# Fitting an antibody to a surface of hydrocarbon and charge

This site on a DUF493 domain-containing protein from Bacteroidia poses a mixed chemical problem. Leucines, isoleucines and aromatic rings lie among lysines and polar side chains, so a binder must cover greasy surface without stranding charges and hydrogen-bonding groups away from water.

Target sequence: MEQEKYNKLRYQLMESFSWPSLYMFKFIIPNSDEKVNAIKALFPSETQFSYKTSKDLKFIGITVKKTMESADAVIDIYIKAQSIEGVMML

Starting antibody Fv: VH: EVQLVESGGGLVQPGGSLRLSCAASGFFIFQEYIHWVRQAPGKGLEWVAYINEFGFSQSYADSVKGRFTISADTSKNTAYLQMNSLRAEDTAVYYCARLLGSLFPELFDDDNYWGQGTLVTVSS VL: DIQMTQSPSSLSASVGDRVTITCRASQSISYYLAWYQQKPGKAPKLLIYSTDDLESGVPSRFSGSRSGTDFTLTISSLQPEDFATYYCQQTYDPSGFTFGQGTKVEIK

The predicted pose of the binder on its target:
Amino acid sequence: MEQEKYNKLRYQLMESFSWPSLYMFKFIIPNSDEKVNAIKALFPSETQFSYKTSKDLKFIGITVKKTMESADAVIDIYIKAQSIEGVMML
Amino acid sequence: EVQLVESGGGLVQPGGSLRLSCAASGFFIFQEYIHWVRQAPGKGLEWVAYINEFGFSQSYADSVKGRFTISADTSKNTAYLQMNSLRAEDTAVYYCARLLGSLFPELFDDDNYWGQGTLVTVSS
Amino acid sequence: DIQMTQSPSSLSASVGDRVTITCRASQSISYYLAWYQQKPGKAPKLLIYSTDDLESGVPSRFSGSRSGTDFTLTISSLQPEDFATYYCQQTYDPSGFTFGQGTKVEIK
Repeated sequence: MEQEKYNKLRYQLMESFSWPSLYMFKFIIPNSDEKVNAIKALFPSETQFSYKTSKDLKFIGITVKKTMESADAVIDIYIKAQSIEGVMML
Repeated sequence: EVQLVESGGGLVQPGGSLRLSCAASGFFIFQEYIHWVRQAPGKGLEWVAYINEFGFSQSYADSVKGRFTISADTSKNTAYLQMNSLRAEDTAVYYCARLLGSLFPELFDDDNYWGQGTLVTVSS
Repeated sequence: DIQMTQSPSSLSASVGDRVTITCRASQSISYYLAWYQQKPGKAPKLLIYSTDDLESGVPSRFSGSRSGTDFTLTISSLQPEDFATYYCQQTYDPSGFTFGQGTKVEIK
């Protein structure tokens, strides 16, 4: 099930981008320091993050702009992120 | 700079078909909510459809469901509105727009952006 | 199917006046309400999203508020460039992102 979704996503990434390319990751996670740190751990320590909190204070939006080497590199980040309970990837 | 450019409008007879294009630059449509919004002469705004390729989602207003199809070609960074079985009441300026998604728009810095519009006239 | 009812349909006001426009949703839409400005012959422009968040570059004289299913756009001191038609849009239900019917603001 999840592999079929990521296979289609890989195809779309390969069609849409000329790699390497600047890519924008967007995550929505429950408002928790633990989960914020789990997202940050997916990226090198020098990575710049942008954070915003929802009006009801229940969720955090995280934006990461990073030059990615390939569609597979992007997919690898999404696969790792999906293990974080409550994460939404946009 | 972000730009959306609509094309494909024109005069068409009732029952006819027309395909509108929305070419995007300055961003990739793949992750965005791309909408069509129309405005009949002298009237208000009417939402028509959206597509979000990343989320595998799309939706249509009841007034166009079954007659209009929204699609995207991510390799051309272009969205389309295929309009079939056109009626006089479909006469409008059609805008392509990048609008925020339905959930938590305050969580991200992305702005809404609108094209210039393309006129569709359905008349005998 | 969420109906958005705007009032008034039109109004006239003087430069410097405080102007309010109301939009009522037919059911709960939480805070997912946007306000747009449209000038004749132009595409709409987003002013406010999520009830009260100002879009970048929008003057601070524009503000939004909510009470239950009633939403209000306020212009604290009307300027000549604010002559336009204003629309609310519910952004809660993706099966139909409905707009209100519009409010035309005329400056005396």

Binder residues are marked HC (heavy chain) or LC (light chain), and unmarked residues belong to the target. Numbering is sequential along each chain. All structures and binding effects here are computed, not measured. Each step modifies the baseline, the best design so far.

## 1. HC Phe28 to Thr and HC Asn52 to Phe

HC Phe28, in CDR-H1, rests against Phe17, while HC Asn52, in CDR-H2, has no lasting contact. Together, the replacements are predicted to benefit binding, and they become the baseline.

The threonine only grazes Ser16, but the new phenylalanine reaches Leu90. That added nonpolar contact may explain the gain, though neither replacement is tested alone.

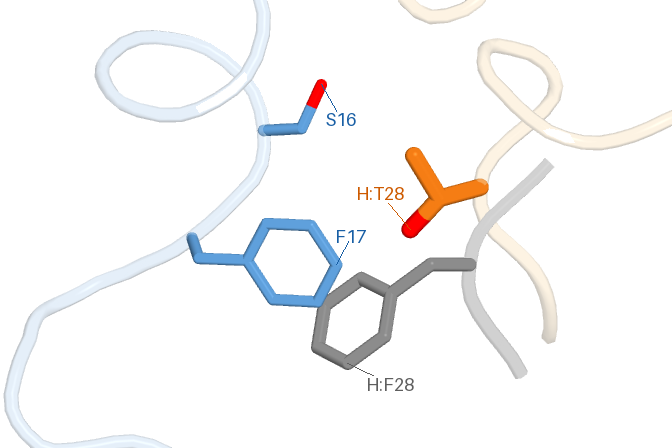
HC Phe28 to Thr near Ser16 and Phe17, with the old side chain gray, the new one orange and target residues blue. The close-ups each come from a single predicted structure, whose polar contacts are dashed; some don't hold up in repeat predictions, and the text doesn't count them.

## 2. HC Leu103 to Trp, HC Leu107 to Asn and LC Ser50 to Gln

In CDR-H3, HC Leu103 has no steady partner, while HC Leu107 lies against Ile28, Lys52, Thr53, Ser54 and Gly61. LC Ser50 touches Lys55. Introducing these replacements sharply lowers predicted affinity.

The tryptophan finds no partner and the glutamine still meets Lys55, but the asparagine merely brushes Lys52. Losing leucine's cover over the target's strands is the likeliest cause.

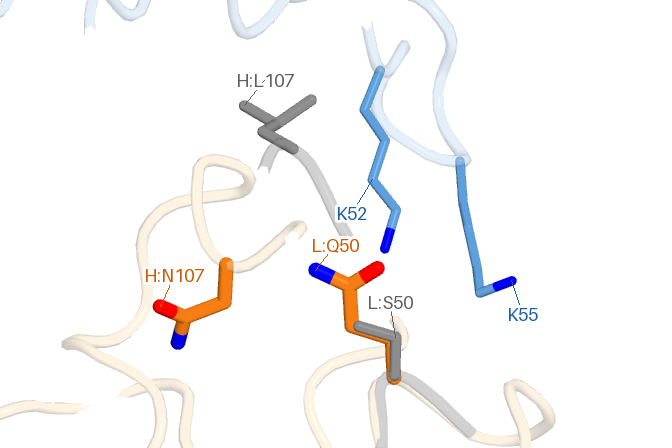
HC Leu107 to Asn and LC Ser50 to Gln near Lys52 and Lys55, with the old binder overlaid on the new pose.

## 3. HC Thr28 to Leu, HC Leu107 to Ile and HC Phe108 to Ser

HC Thr28 grazes Ser16, HC Leu107 covers the strands, and HC Phe108 sits against Lys26, Ile28, Gly61 and Leu90. With all three replaced, the binder is expected to bind less strongly.

The leucine and isoleucine keep their predecessors' contacts. Serine trades the ring's packing for a backbone hydrogen bond with Lys26, probably a poor exchange.

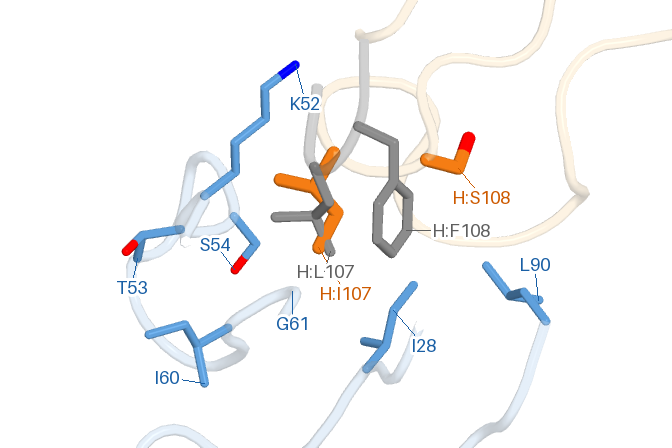
HC Leu107 to Ile and HC Phe108 to Ser near Ile28, Lys52, Gly61 and Leu90.

## 4. HC Glu106 to Ile

This CDR-H3 glutamate touches Ser54 and hydrogen-bonds to the backbone of Lys55. Per the model, the replacement probably lowers affinity.

Isoleucine makes no steady contact, and HC Leu107 loses Lys52 and Thr53. The hydrogen bond may help hold this stretch of loop in place.

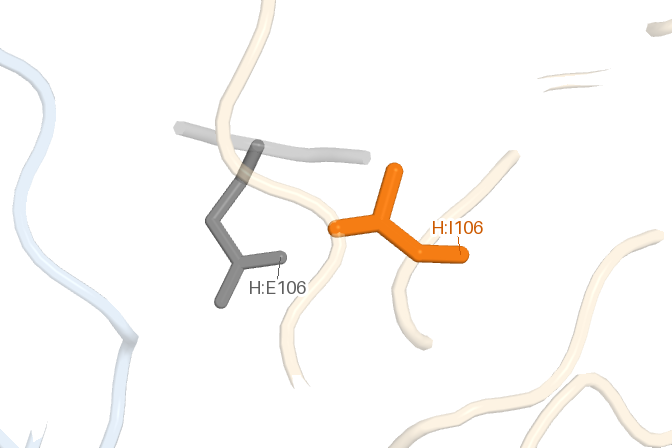
HC Glu106 to Ile, with the old binder overlaid on the new pose and no target residue near enough to draw.

## 5. HC Phe30 to Leu, HC Leu103 to Thr and HC Leu107 to Tyr

HC Phe30, in CDR-H1, meets the helix residues Leu9, Gln12 and Leu13. HC Leu103 lacks a partner, and HC Leu107 lies on the strands. The combination is predicted to be about neutral, so the baseline stays.

The threonine reaches Phe59 and Met88, and the tyrosine packs broadly while hydrogen-bonding to Thr63 and the Ile62 backbone. The new leucine touches only Gln12, however, so gains and losses may cancel.

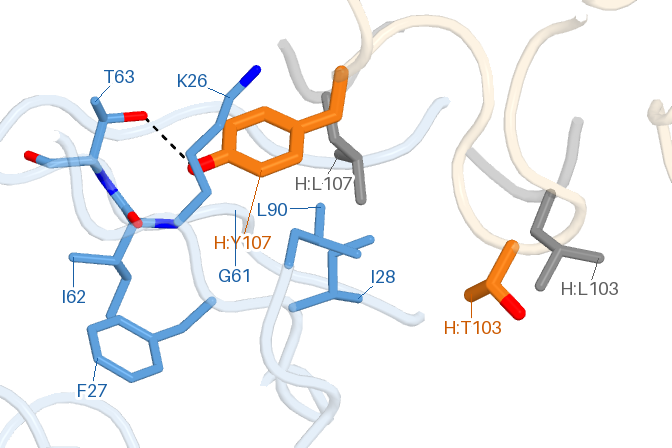
HC Leu107 to Tyr and HC Leu103 to Thr, shown with Lys26, Ile28, Ile62 and Thr63.

## 6. HC Phe30 to Leu

Now the ring against Leu9, Gln12 and Leu13 is replaced alone. This raises predicted affinity and gives a new baseline.

Leucine keeps all three partners, while HC Thr28 gains a hydrogen bond to Ser16 and contact with Phe17. The smaller side chain may let the loop settle better against the helix.

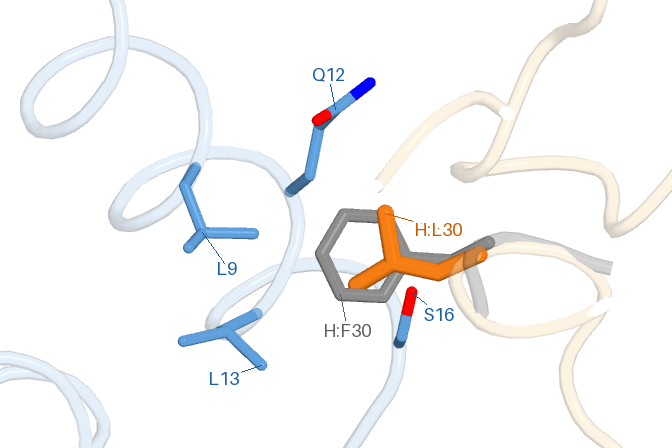
HC Phe30 to Leu beside Leu9, Gln12, Leu13 and Ser16.

## 7. HC Phe108 to Thr

The phenylalanine spans Lys26, Ile28, Gly61 and Leu90. Bearing threonine instead, the binder is modelled to bind less strongly.

Only faint contacts with Lys52 and Leu90 appear here. Like serine, threonine seems too small and polar to cover this patch.

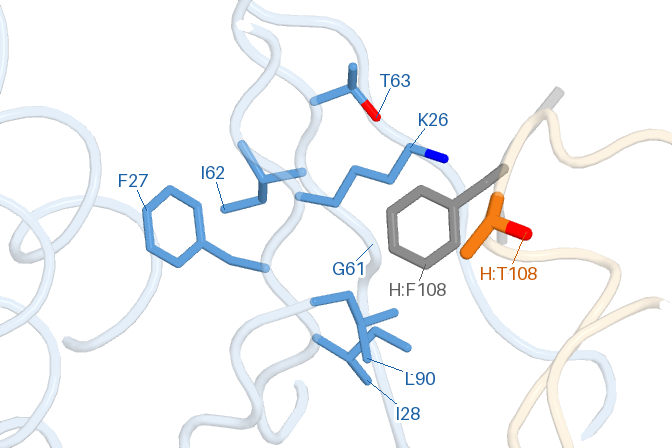
HC Phe108 to Thr near Lys26, Ile28, Gly61 and Leu90.

## 8. HC Glu32 to Tyr, HC Glu53 to Gln and HC Gly55 to Tyr

HC Glu53, in CDR-H2, hydrogen-bonds to Gln12, while the other two have no steady contacts. According to the model, the trio probably boosts affinity, and all three enter the baseline.

HC Tyr55 packs against Met1 and Met89 and hydrogen-bonds to the Met89 backbone. HC Gln53 keeps the bond to Gln12 and adds packing, while HC Tyr32 skims Lys26. The extra buried surface plausibly helps, but the credit cannot be divided.

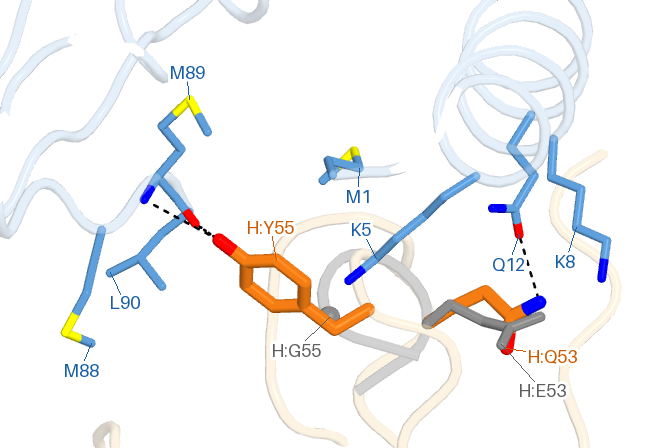
HC Glu53 to Gln and HC Gly55 to Tyr near Met1, Gln12 and Met89.

## 9. HC Leu30 to Thr

The leucine nestles against Leu9, Gln12 and Leu13. Threonine here is predicted to be detrimental to binding.

It makes only glancing contact with Leu9, Gln12 and Ser16, suggesting that it is too short to engage the helix's leucines.

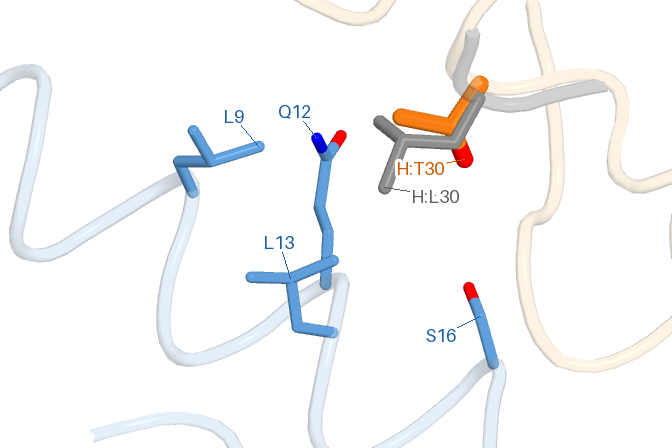
HC Leu30 to Thr beside Leu9, Gln12, Leu13 and Ser16.

## 10. HC Gln53 to Asp

The glutamine both packs against Gln12 and hydrogen-bonds to it. Introducing aspartate lowers the computed affinity.

The hydrogen bond survives, but the packing goes. A shorter side chain covers less surface, and its charge may be costlier to pull from water.

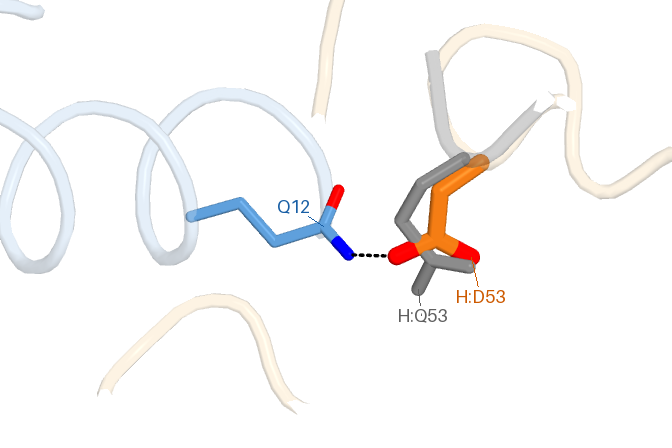
HC Gln53 to Asp beside Gln12.

## 11. HC Leu30 to Asn

This step returns to the leucine on Leu9, Gln12 and Leu13. With asparagine, the binder is expected to bind much less strongly.

The amide hydrogen-bonds to Gln12 but gives up the packing. HC Gln53 also loses Gln12, and HC Tyr55 loses its packing on Met89, so the new bond apparently comes at its neighbours' expense.

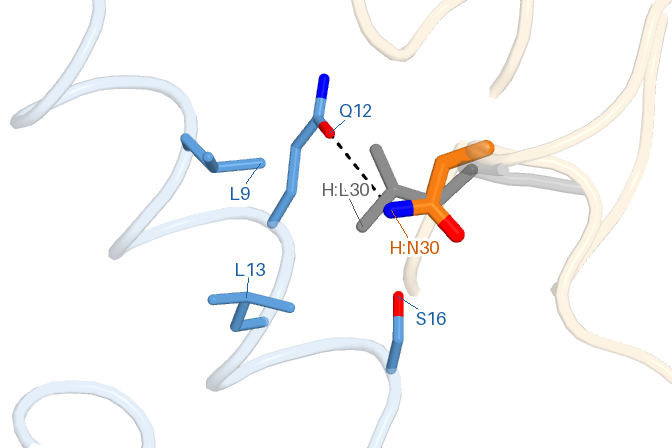
HC Leu30 to Asn beside Leu9, Gln12, Leu13 and Ser16.

## 12. HC Phe54 to Tyr, HC Phe56 to Ser and HC Phe108 to Tyr

In CDR-H2, HC Phe54 contacts Leu9, Tyr78, Met89 and Leu90, and HC Phe56 contacts Lys8 and Gln12. HC Phe108 covers the patch around Ile28. The model suggests that these replacements greatly lower affinity.

HC Tyr54 keeps its partners, but HC Ser56 offers only a hydrogen bond to Lys8. HC Tyr108 makes a backbone hydrogen bond with Lys52 and packs against Leu90 alone. Lost packing at those two positions is the probable cost.

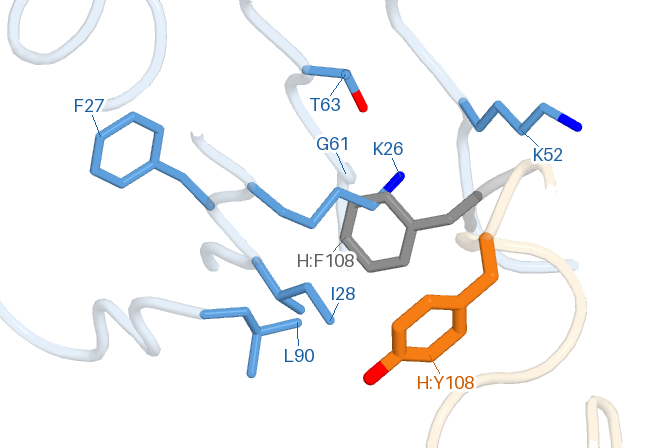
HC Phe108 to Tyr near Lys26, Ile28, Lys52 and Leu90.

## 13. HC Leu107 to Ala and HC Asp109 to Tyr

HC Leu107 covers the strands around Ile28, and HC Asp109 forms a salt bridge with Lys52. The pair of replacements is predicted to harm binding.

Alanine scarcely reaches Lys52 and Gly61, and tyrosine finds no stable partner. The missing packing, the missing charge pair or both could be responsible.

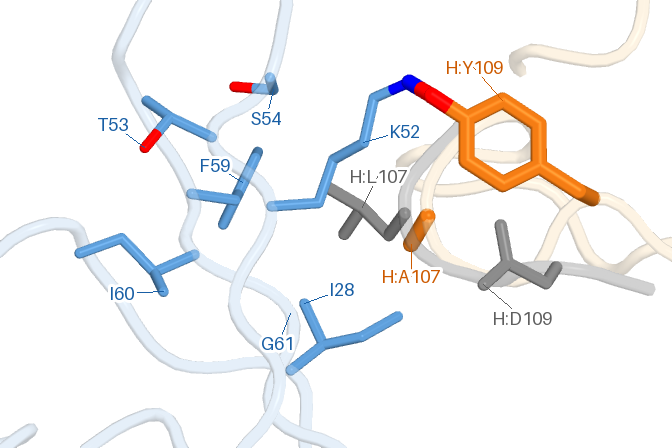
HC Leu107 to Ala and HC Asp109 to Tyr near Ile28, Lys52 and Gly61.

## 14. HC Thr28 to Tyr

The threonine now rests on Phe17. Introducing tyrosine leaves predicted affinity about the same, and the baseline stands.

The ring touches both Ser16 and Phe17, yet extra bulk seems to earn little here.

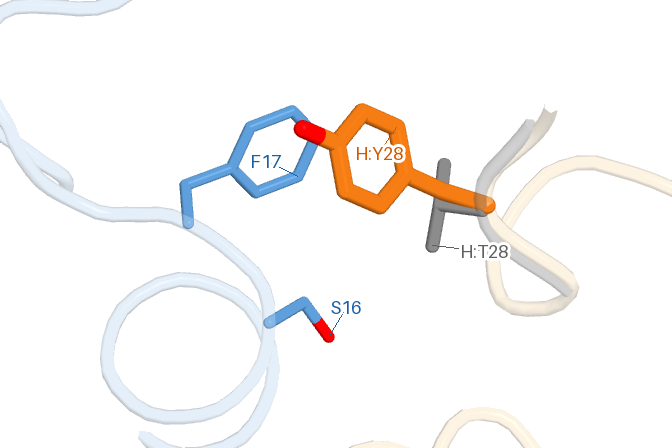
HC Thr28 to Tyr beside Ser16 and Phe17.

## 15. HC Phe54 to Ser and LC Tyr31 to Trp

HC Phe54 sits among Leu9, Tyr78, Met89 and Leu90, while LC Tyr31 lies against Lys55 and Asp56. Carrying both replacements, the binder is modelled to bind less strongly.

Tryptophan keeps the same partners, whereas serine only skims Leu9 and Gln12. The vacated hydrophobic cluster is the likelier explanation.

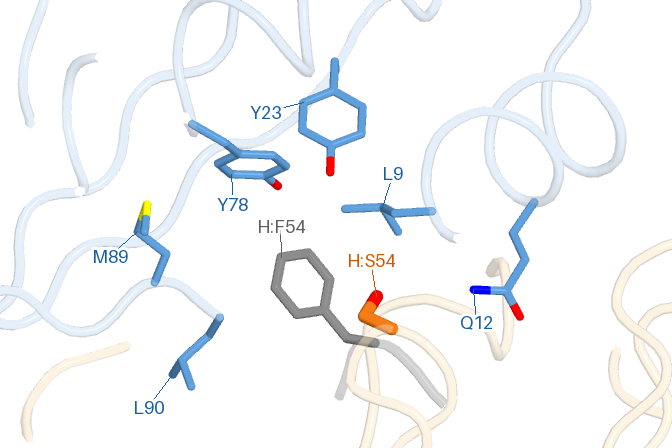
HC Phe54 to Ser near Leu9, Tyr78, Met89 and Leu90.

## 16. HC Leu30 to Phe, HC Phe54 to Asp and HC Phe108 to Leu

The original residues pack against the Leu9 helix, the Tyr78 cluster and the Ile28 patch, respectively. Per the model, replacing them probably lowers affinity by a wide margin.

HC Phe30 still meets the helix but reverses the gain of step 6. HC Asp54 makes only a hydrogen bond to Tyr78, and HC Leu108 retains only Leu90. All three may contribute, particularly the charge placed among nonpolar residues.

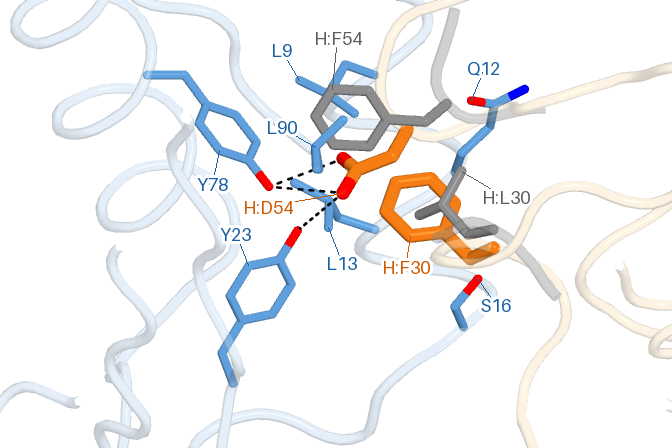
HC Leu30 to Phe and HC Phe54 to Asp near Leu9, Leu13, Tyr78 and Leu90.

## What this target wants

The best design comes from step 8 and is predicted to bind far better than the start, with a confidently modelled interface. It carries HC Thr28, HC Leu30, HC Tyr32, HC Phe52, HC Gln53 and HC Tyr55.

Final sequence: VH: EVQLVESGGGLVQPGGSLRLSCAASGFTILQYYIHWVRQAPGKGLEWVAYIFQFYFSQSYADSVKGRFTISADTSKNTAYLQMNSLRAEDTAVYYCARLLGSLFPELFDDDNYWGQGTLVTVSS VL: DIQMTQSPSSLSASVGDRVTITCRASQSISYYLAWYQQKPGKAPKLLIYSTDDLESGVPSRFSGSRSGTDFTLTISSLQPEDFATYYCQQTYDPSGFTFGQGTKVEIK

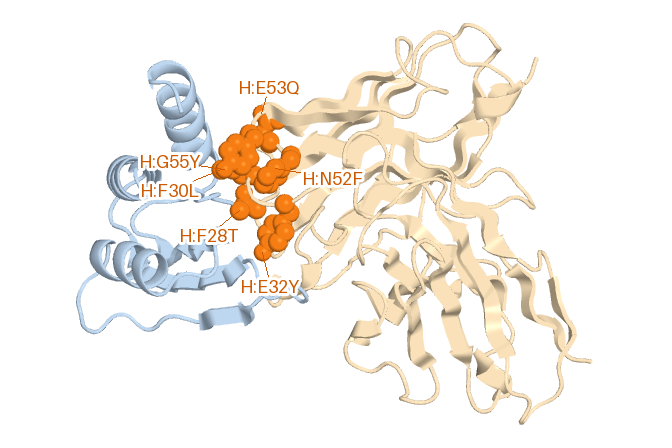
The final complex, with the target pale blue, the binder pale orange and side chains that differ from the start as orange spheres.

The predictions favor nonpolar cover in two regions. Around Leu9, Leu13 and the target's C-terminus, that means leucine at HC 30 and aromatic rings at HC 52, 54, 55 and 56, although the evidence for those rings comes from combined replacements. Over the strands around Ile28, it means phenylalanine at HC 108 and a sizeable hydrophobic residue such as leucine at HC 107. HC 28 tolerates threonine or tyrosine.

Polar groups fit where they have specific partners: HC Gln53 with Gln12, and HC Glu106 with the Lys55 backbone. The best design also keeps salt bridges from HC Asp109 to Lys52, HC Asp110 to Lys26, and LC Asp52 and LC Asp53 to Lys55.

Above all, the predictions argue against small or polar residues at HC 30, 54, 107 and 108, even when they offer a new hydrogen bond.